A leucine in a loop of the target was a hub of this binding site, touched by two helices of the starting design, a 79-residue minibinder. The target was a RimJ/RimL family protein N-acetyltransferase from Thalassolituus. Nothing here was measured: every structure and every effect on binding was predicted.

Target sequence: MVTASWGQVEENKTVNSFRFKATPGALDTLKISGERVILMPVSEQFADDIFREFTAEITRFMMPPPASDISETLEFIQRSQESLARAEELVFAITDQQGTFLGCAGLHARELRTPELGIWIKKSAHGQCLGREAIRCLHAWASQHLIVDHFVYPVDKKNTASRRIAESLGGTVIKEQEVLSLSGNLLDEVVYRIPPRTYA

Starting binder: MTREERILNFLNKLIKKYREKGLKELEDKKDNAKRSIYYIFRQLRSSSNREEYIEKMKKIAKFNLIEEDYEEFVELLEA

This is the structural model for those sequences.
Amino acid sequence: MVTASWGQVEENKTVNSFRFKATPGALDTLKISGERVILMPVSEQFADDIFREFTAEITRFMMPPPASDISETLEFIQRSQESLARAEELVFAITDQQGTFLGCAGLHARELRTPELGIWIKKSAHGQCLGREAIRCLHAWASQHLIVDHFVYPVDKKNTASRRIAESLGGTVIKEQEVLSLSGNLLDEVVYRIPPRTYA
Amino acid sequence: MTREERILNFLNKLIKKYREKGLKELEDKKDNAKRSIYYIFRQLRSSSNREEYIEKMKKIAKFNLIEEDYEEFVELLEA
Repeated sequence: MVTASWGQVEENKTVNSFRFKATPGALDTLKISGERVILMPVSEQFADDIFREFTAEITRFMMPPPASDISETLEFIQRSQESLARAEELVFAITDQQGTFLGCAGLHARELRTPELGIWIKKSAHGQCLGREAIRCLHAWASQHLIVDHFVYPVDKKNTASRRIAESLGGTVIKEQEVLSLSGNLLDEVVYRIPPRTYA
Repeated sequence: MTREERILNFLNKLIKKYREKGLKELEDKKDNAKRSIYYIFRQLRSSSNREEYIEKMKKIAKFNLIEEDYEEFVELLEA
């Protein structure tokens, strides 16, 4: 049962929601198209691809570990759909123009007006600047539709590909930090501050 | 209020506390703890994985929180 009284009631939120410049359309059908990539909200159609391609090698510089079995991937997808409905996170599958799975990208509200970007590209698609294109598309979309001061992009110092992506968007390092990953690895991170794309 | 909400609210209170005291390094550690623990809650779904994820939350909290805050975190987590 949907509680009819909950819509406008002041609530104790533990995480922030995105603030949109104008009332958005349906987020669950959103597509962000680039030249070679298409971003769309994750759904069960991508479960097998995500489970297969989100490997230990892919996650070595990342907070989350690979899934132990596909039920964990399905839970991630369901949680992502729930957080999209609350506008707290936007988690996308990335495909090429033919629908081939390439990876995932995400935007997390975290703090008011300073959302966090994240991305991973499957191993076989590395070296083609597809991650750069995907993040550029997401960054442009977010700059156009969200009220943001800047983006944050934490990345392990050794992840040179991701660092180059942040820098290509005008990102500068604003702090360094040590983060214990969920695999138990100590990540030595830089946090990029990435300005929004300006629209005249 | 869910366990997730109680824990995240506690971490929000710590972030605000150290921000107000001007203790930036402590504030940043609590923000990192919140980020990491939020990711754990996104993974936590079945009772078969619950113990493993609870231990991961304790490790994250131990790494990021001062001892007195850690003790309170554990009490809230295990309540």

Each step changed the current lead, the best binder up to that point, and only improvements were carried forward.

## Step 1: Position 39

Tyr39Ile replaced a helix 2 ring that rested on the target's Leu182. The predicted effect on binding was positive, and the variant became the current lead. The binder shifted, Ile39 settled against the target's Met63, and binder Asp31 gained a backbone hydrogen bond with target Arg110. A compact hydrophobic side chain probably seated the helix better, although binder Arg42 now lay near the like-charged target Arg86.

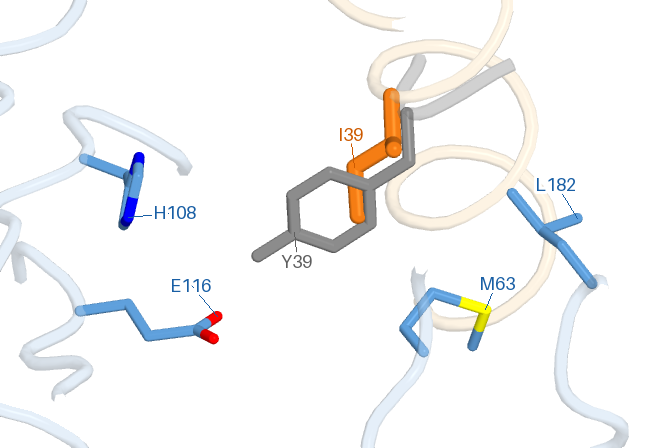
Tyr39Ile, with the old side chain in gray, the new one in orange, and target residues including Met63 and Leu182 in blue. Each close-up shows one of several predicted models, with close polar atoms joined by dashes; the text goes by what most predictions agree on, which may be fewer bonds.

## Step 2: Positions 60 and 63

Ile60Leu/Phe63Arg altered helix 3, where the isoleucine touched the target's Leu180 and Leu182, and the phenylalanine its Glu178, Leu180 and Leu186. Against the current lead, the computed binding outcome was a large loss. No reliable binding arrangement emerged, perhaps because a charged arginine covered the leucine patch poorly.

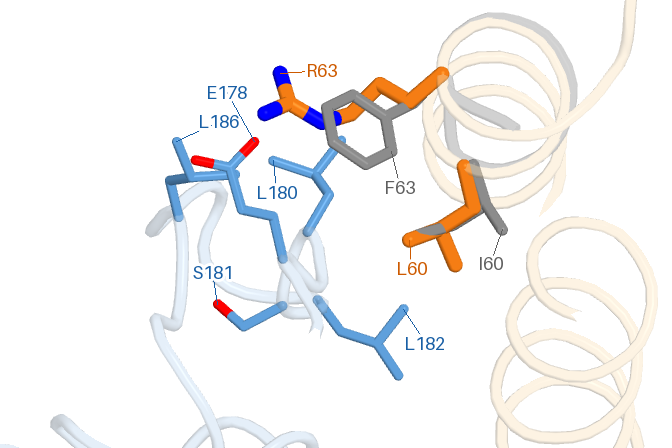
Ile60Leu/Phe63Arg laid onto the earlier pose, beside target Glu178, Leu180, Leu182 and Leu186.

## Step 3: Positions 9 and 35

In Asn9Gln/Arg35Tyr, the helix 1 asparagine had only grazed the target's Thr14, while the helix 2 arginine had lain against its Arg110 and formed a salt bridge with its Glu116. With this pair included, the binder was predicted to fall far short of the current lead. It could not be placed with confidence, plausibly because tyrosine offered the glutamate no positive charge.

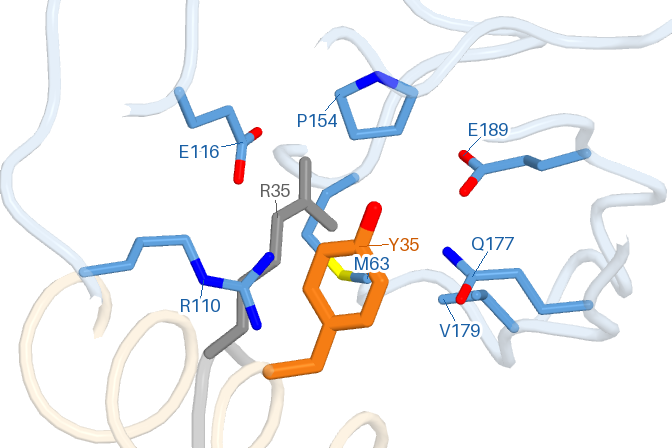
Arg35Tyr laid onto the earlier pose, near target Arg110, Glu116 and Pro154.

## Step 4: Positions 31 and 44

Asp31Glu/Leu44Ala lengthened a helix 2 aspartate that paired with the target's Arg110, and trimmed a leucine resting on its Pro64. The pair amounted to a predicted downgrade to binding. Glu31 lost the Arg110 bonds but stayed near the negative target Glu111, and Ala44 found no steady partner. The binder also moved, losing hydrogen bonds to target Glu72 and Leu182. Either change could have been responsible.

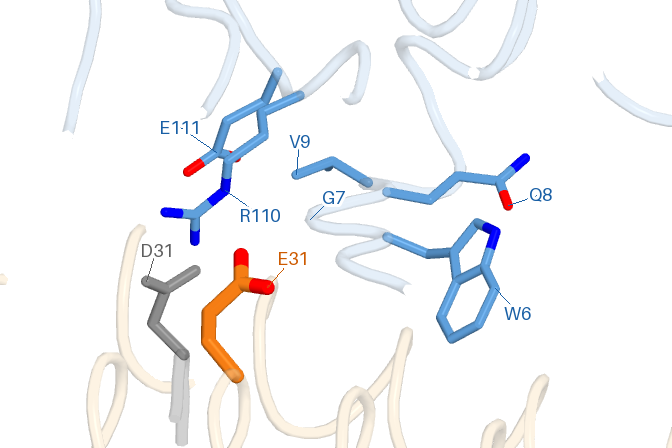
Asp31Glu beside target Arg110 and Glu111.

## Step 5: Positions 32 and 35

Asn32Ile/Arg35Tyr replaced two polar helix 2 residues, one hydrogen-bonded to the target's Gln177 and the other paired with its Glu116. The prediction was that this would be highly detrimental to binding relative to the current lead. The variant had no dependable placement. Both failures with Tyr35 cast suspicion on it, though it was never tried alone.

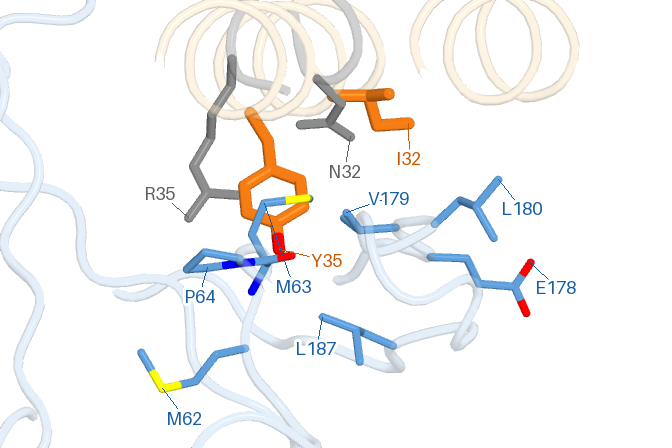
Asn32Ile/Arg35Tyr laid onto the earlier pose, near target Met63, Glu178 and Val179.

## Step 6: Position 38

Tyr38Leu removed a helix 2 ring that lay against the target's Val15 and Glu89 and hydrogen-bonded to the latter. The variant's modelled affinity was far lower than the current lead's, and its position on the target was uncertain. This lone change suggested that hydrophobicity was not enough here: the flat ring, its hydroxyl or both mattered.

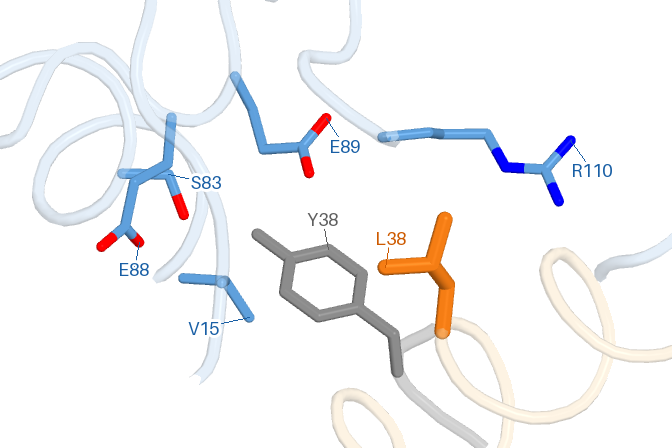
Tyr38Leu laid onto the earlier pose, with target Val15 and Glu89.

## Step 7: Positions 8 and 31

Leu8Asp/Asp31Val changed a helix 1 leucine touching the target's Thr14 and the aspartate paired with its Arg110. The computed effect on binding was negative. Asp8 still reached the threonine, but Val31 merely brushed target Glu111, and binder Asn49 lost its hydrogen bond to target Glu72. The lost polar contacts, or the cost of partly burying Asp8, may have contributed.

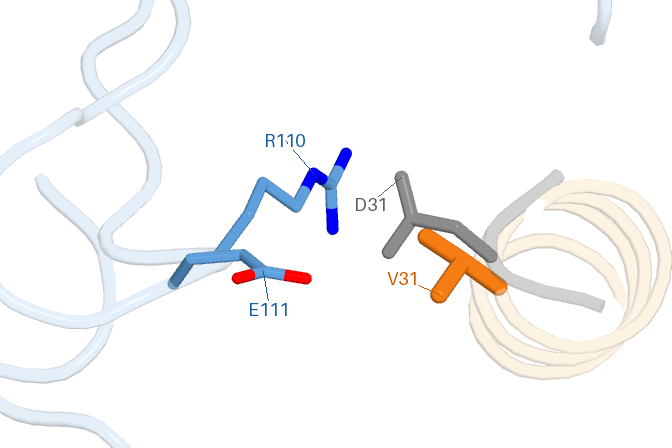
Asp31Val next to target Arg110 and Glu111.

## Step 8: Positions 42 and 43

Arg42Met/Gln43Tyr lay late in helix 2, where the arginine sat near the target's Arg86 and the glutamine only skimmed its Phe76, Arg79, Glu89 and His108. The predicted binding outcome was a gain, and both changes entered the current lead. Met42 leaned on target Arg79, Tyr43 nestled against target Pro64 and Phe76, and binder Lys34 regained a hydrogen bond to the target's Thr14 backbone. Less charge repulsion and fuller nonpolar packing were both plausible reasons.

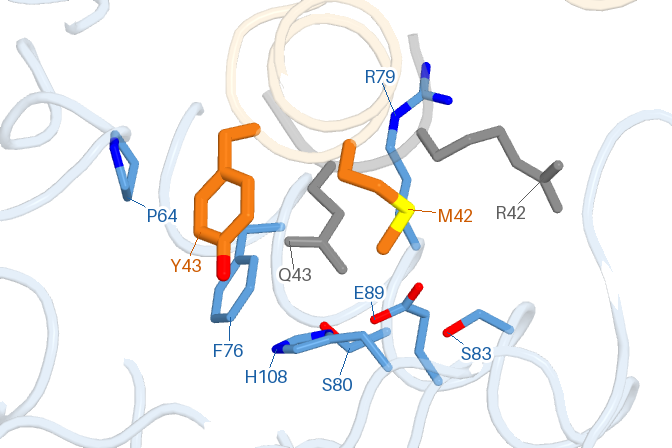
Arg42Met/Gln43Tyr among target Pro64, Phe76 and Arg79.

## Step 9: Positions 45 and 46

Arg45Gly/Ser46Glu altered the loop after helix 2, where the arginine lay along the target's Arg79 and the serine just reached its Glu75. With these changes present, the binder was expected to underperform the current lead badly. No convincing complex formed. Glycine may have loosened the loop, and the new glutamate may have repelled Glu75.

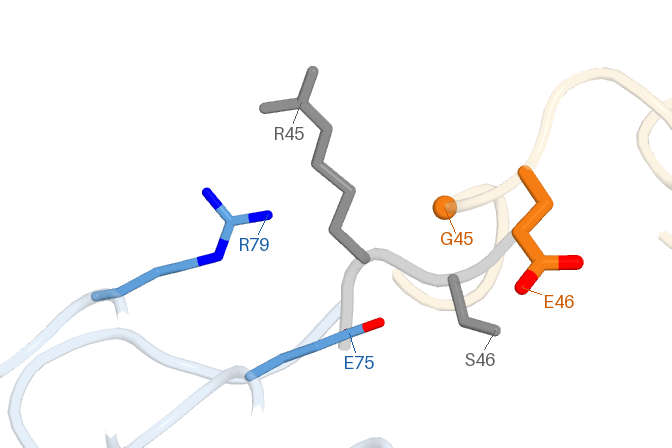
Arg45Gly/Ser46Glu with target Glu75 and Arg79.

## Step 10: Positions 63 and 66

Phe63Arg/Ile66Leu replaced the ring covering the target's Glu178, Val179, Leu180 and Leu186, along with a loop residue lacking steady target contact. This was a steep downgrade to predicted binding. Arg63 formed a salt bridge with Glu178 but packed only against Leu180, while Leu66 remained unengaged. The charge pair apparently could not repay the lost aromatic packing.

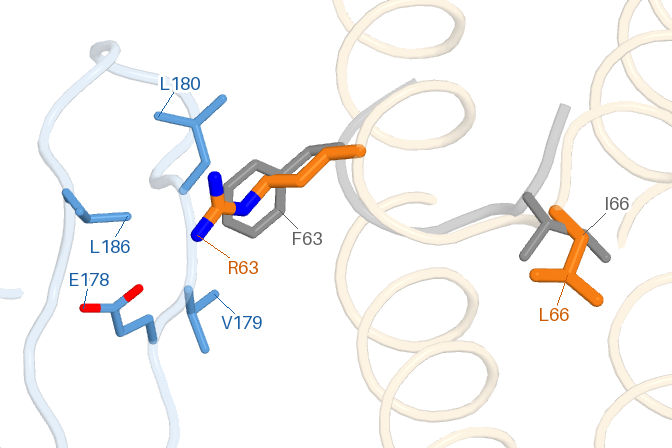
Phe63Arg/Ile66Leu with target Glu178, Val179, Leu180 and Leu186.

## Step 11: Positions 12 and 34

Asn12Asp/Lys34Glu put acids in place of two residues that hydrogen-bonded to the target's Thr14 backbone. The pair was predicted to be very harmful to binding relative to the current lead. Asp12 still bonded to Thr14, but Glu34 sat near target Glu111, and the binder shifted, pulling its Tyr38 off target Glu89. Repulsion between the neighbouring acids may have driven the move.

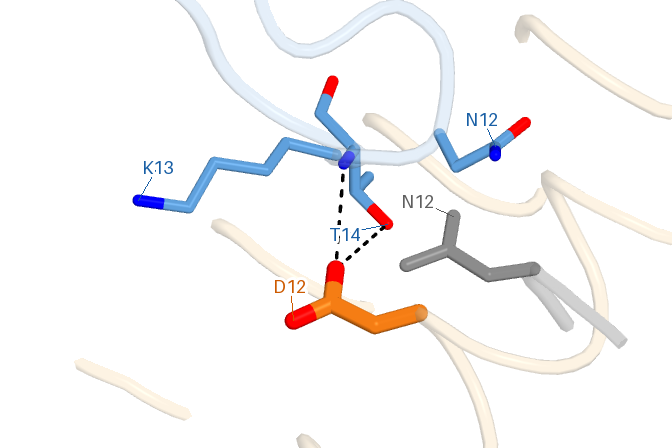
Asn12Asp near target Lys13 and Thr14, with the old binder laid onto the new pose.

## Step 12: Positions 40 and 63

Ile40Val/Phe63Arg shortened a helix 2 contact with the target's Leu182 and again replaced the ring over its Leu180 patch. Computed affinity appeared far below the current lead's. Val40 kept its contact, but Arg63 held only a salt bridge to target Glu178, and binder Ile60 came away from both leucines. As in step 10, lost hydrophobic packing was the likely cause.

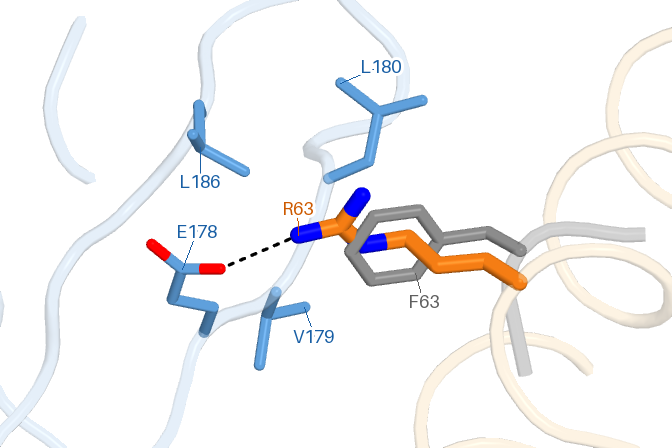
Phe63Arg beside target Glu178, Val179, Leu180 and Leu186.

## Step 13: Positions 5 and 35

Glu5Gln/Arg35Asp neutralized a helix 1 residue touching the target's Thr14 and reversed the charge paired with its Glu116. The predicted effect on binding was strongly negative. No trustworthy pose was found, probably because Asp35 would have set one acid against another.

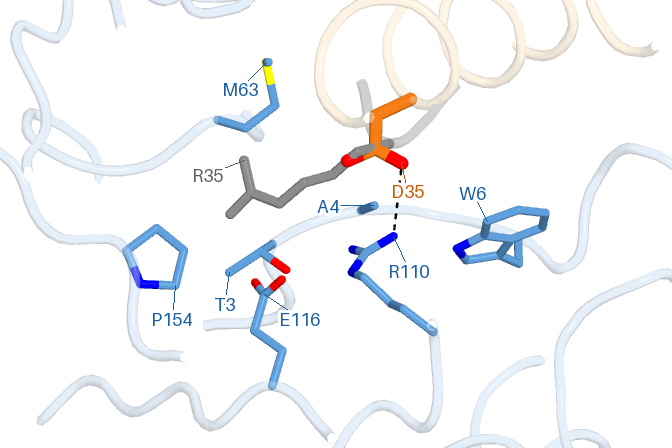
Arg35Asp near target Met63, Arg110 and Glu116.

## Step 14: Positions 5 and 8

Glu5Met/Leu8Glu changed two helix 1 residues resting on the target's Thr14. Compared with the current lead, the modelled binding outcome was a heavy loss. Neither new side chain held a steady contact, and the shifted binder lost salt bridges to target Lys175 and Arg110. Together with step 7, this hinted that acids suited position 8 poorly.

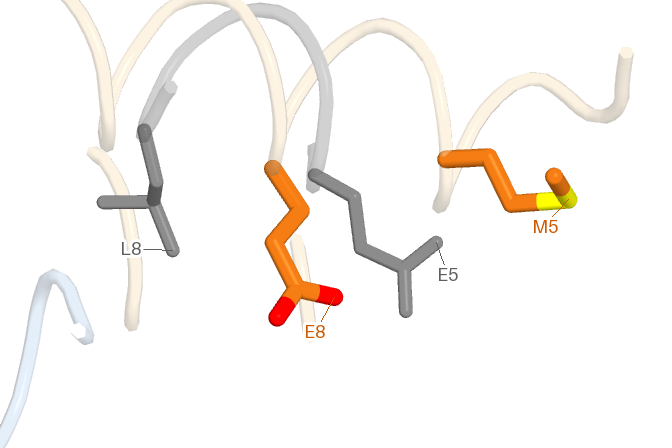
Glu5Met/Leu8Glu, with the old binder laid onto the new pose and no target residue near enough to draw.

## Step 15: Positions 46 and 60

Ser46Arg/Ile60Val enlarged the loop serine beside the target's Glu75 and shortened the isoleucine on its Leu180 and Leu182. Carrying both, the binder was predicted to trail the current lead by a wide margin. Its placement was unresolved, leaving no contacts to explain the result.

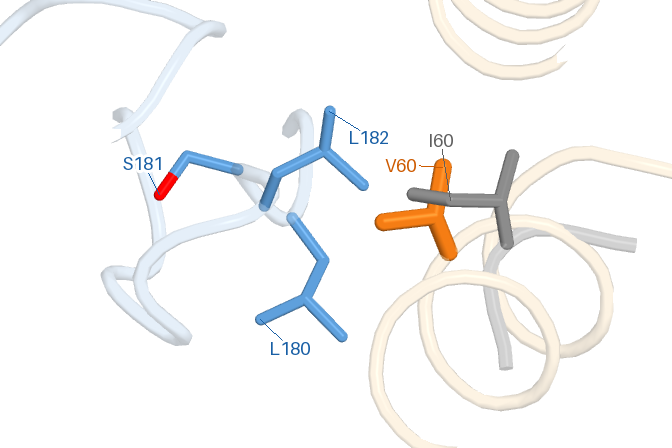
Ile60Val with target Leu180, Ser181 and Leu182.

## Step 16: Positions 8 and 41

Leu8Phe/Phe41Tyr enlarged the leucine on the target's Thr14 and added a hydroxyl to a helix 2 residue whose backbone bonded to target Arg79. The pair counted as a severe downgrade to expected binding. No clear docking emerged. Either larger side chain might have crowded its neighbours, but the contacts did not settle this.

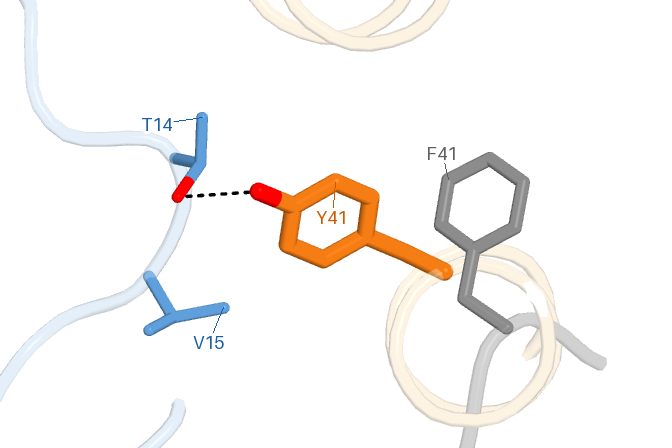
Phe41Tyr with target Thr14 and Val15.

## Step 17: Positions 31 and 60

Asp31Thr/Ile60Gln replaced the aspartate that paired with the target's Arg110 near its Glu111, and the isoleucine on its Leu180 and Leu182. The pair was predicted to benefit binding, and it joined the current lead. Thr31 gave up the salt bridge and only brushed Glu111, while Gln60 kept contact with Leu182 and hydrogen-bonded to the Leu180 backbone. That bond may have helped, as may reduced repulsion, although removing the same charge had not rescued step 7.

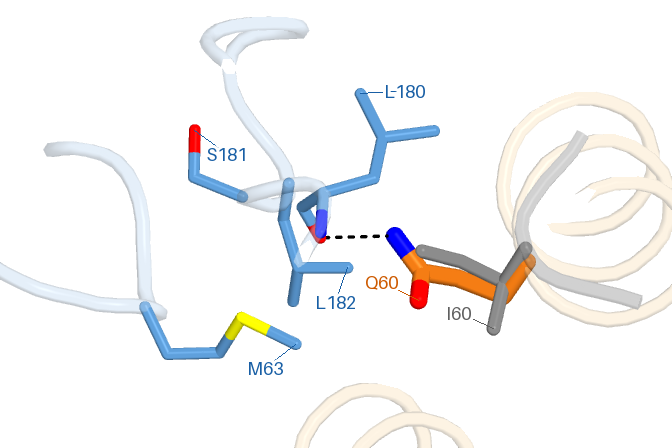
Ile60Gln with target Met63, Leu180, Ser181 and Leu182.

## The resulting design

The best design combined Asp31Thr/Tyr39Ile/Arg42Met/Gln43Tyr/Ile60Gln. It was predicted to bind far better than the starting binder, with a confidently modelled interface.

Final binder: MTREERILNFLNKLIKKYREKGLKELEDKKTNAKRSIYIIFMYLRSSSNREEYIEKMKKQAKFNLIEEDYEEFVELLEA

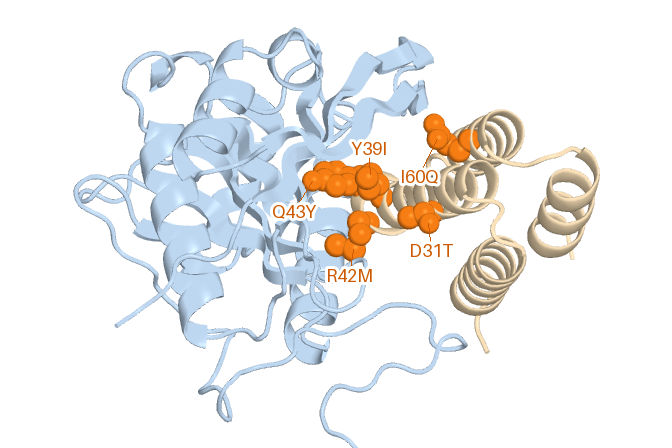
The final complex, with the target pale blue, the binder pale orange and the side chains that differ from the start as orange spheres.

## What the target wanted

On binder helix 2, the predictions favored Arg35 for pairing with target Glu116, Tyr38 against target Val15 and Glu89, and compact hydrophobic residues at 39 and 40 for the patch around target Met63 and Leu182. Further along, they favored uncharged Met42 on target Arg79 together with aromatic Tyr43 on target Pro64 and Phe76. On helix 3, they favored Phe63 across target Leu180 and Leu186, and a backbone-bonding glutamine at 60, which arrived with a neutral threonine at 31.

Designs fared poorly with arginine at binder position 63, without Arg35 or Tyr38, or with new acids at 8, 34 or 46. Only positions 38 and 39 were changed alone, so the other preferences remained inferences from paired changes.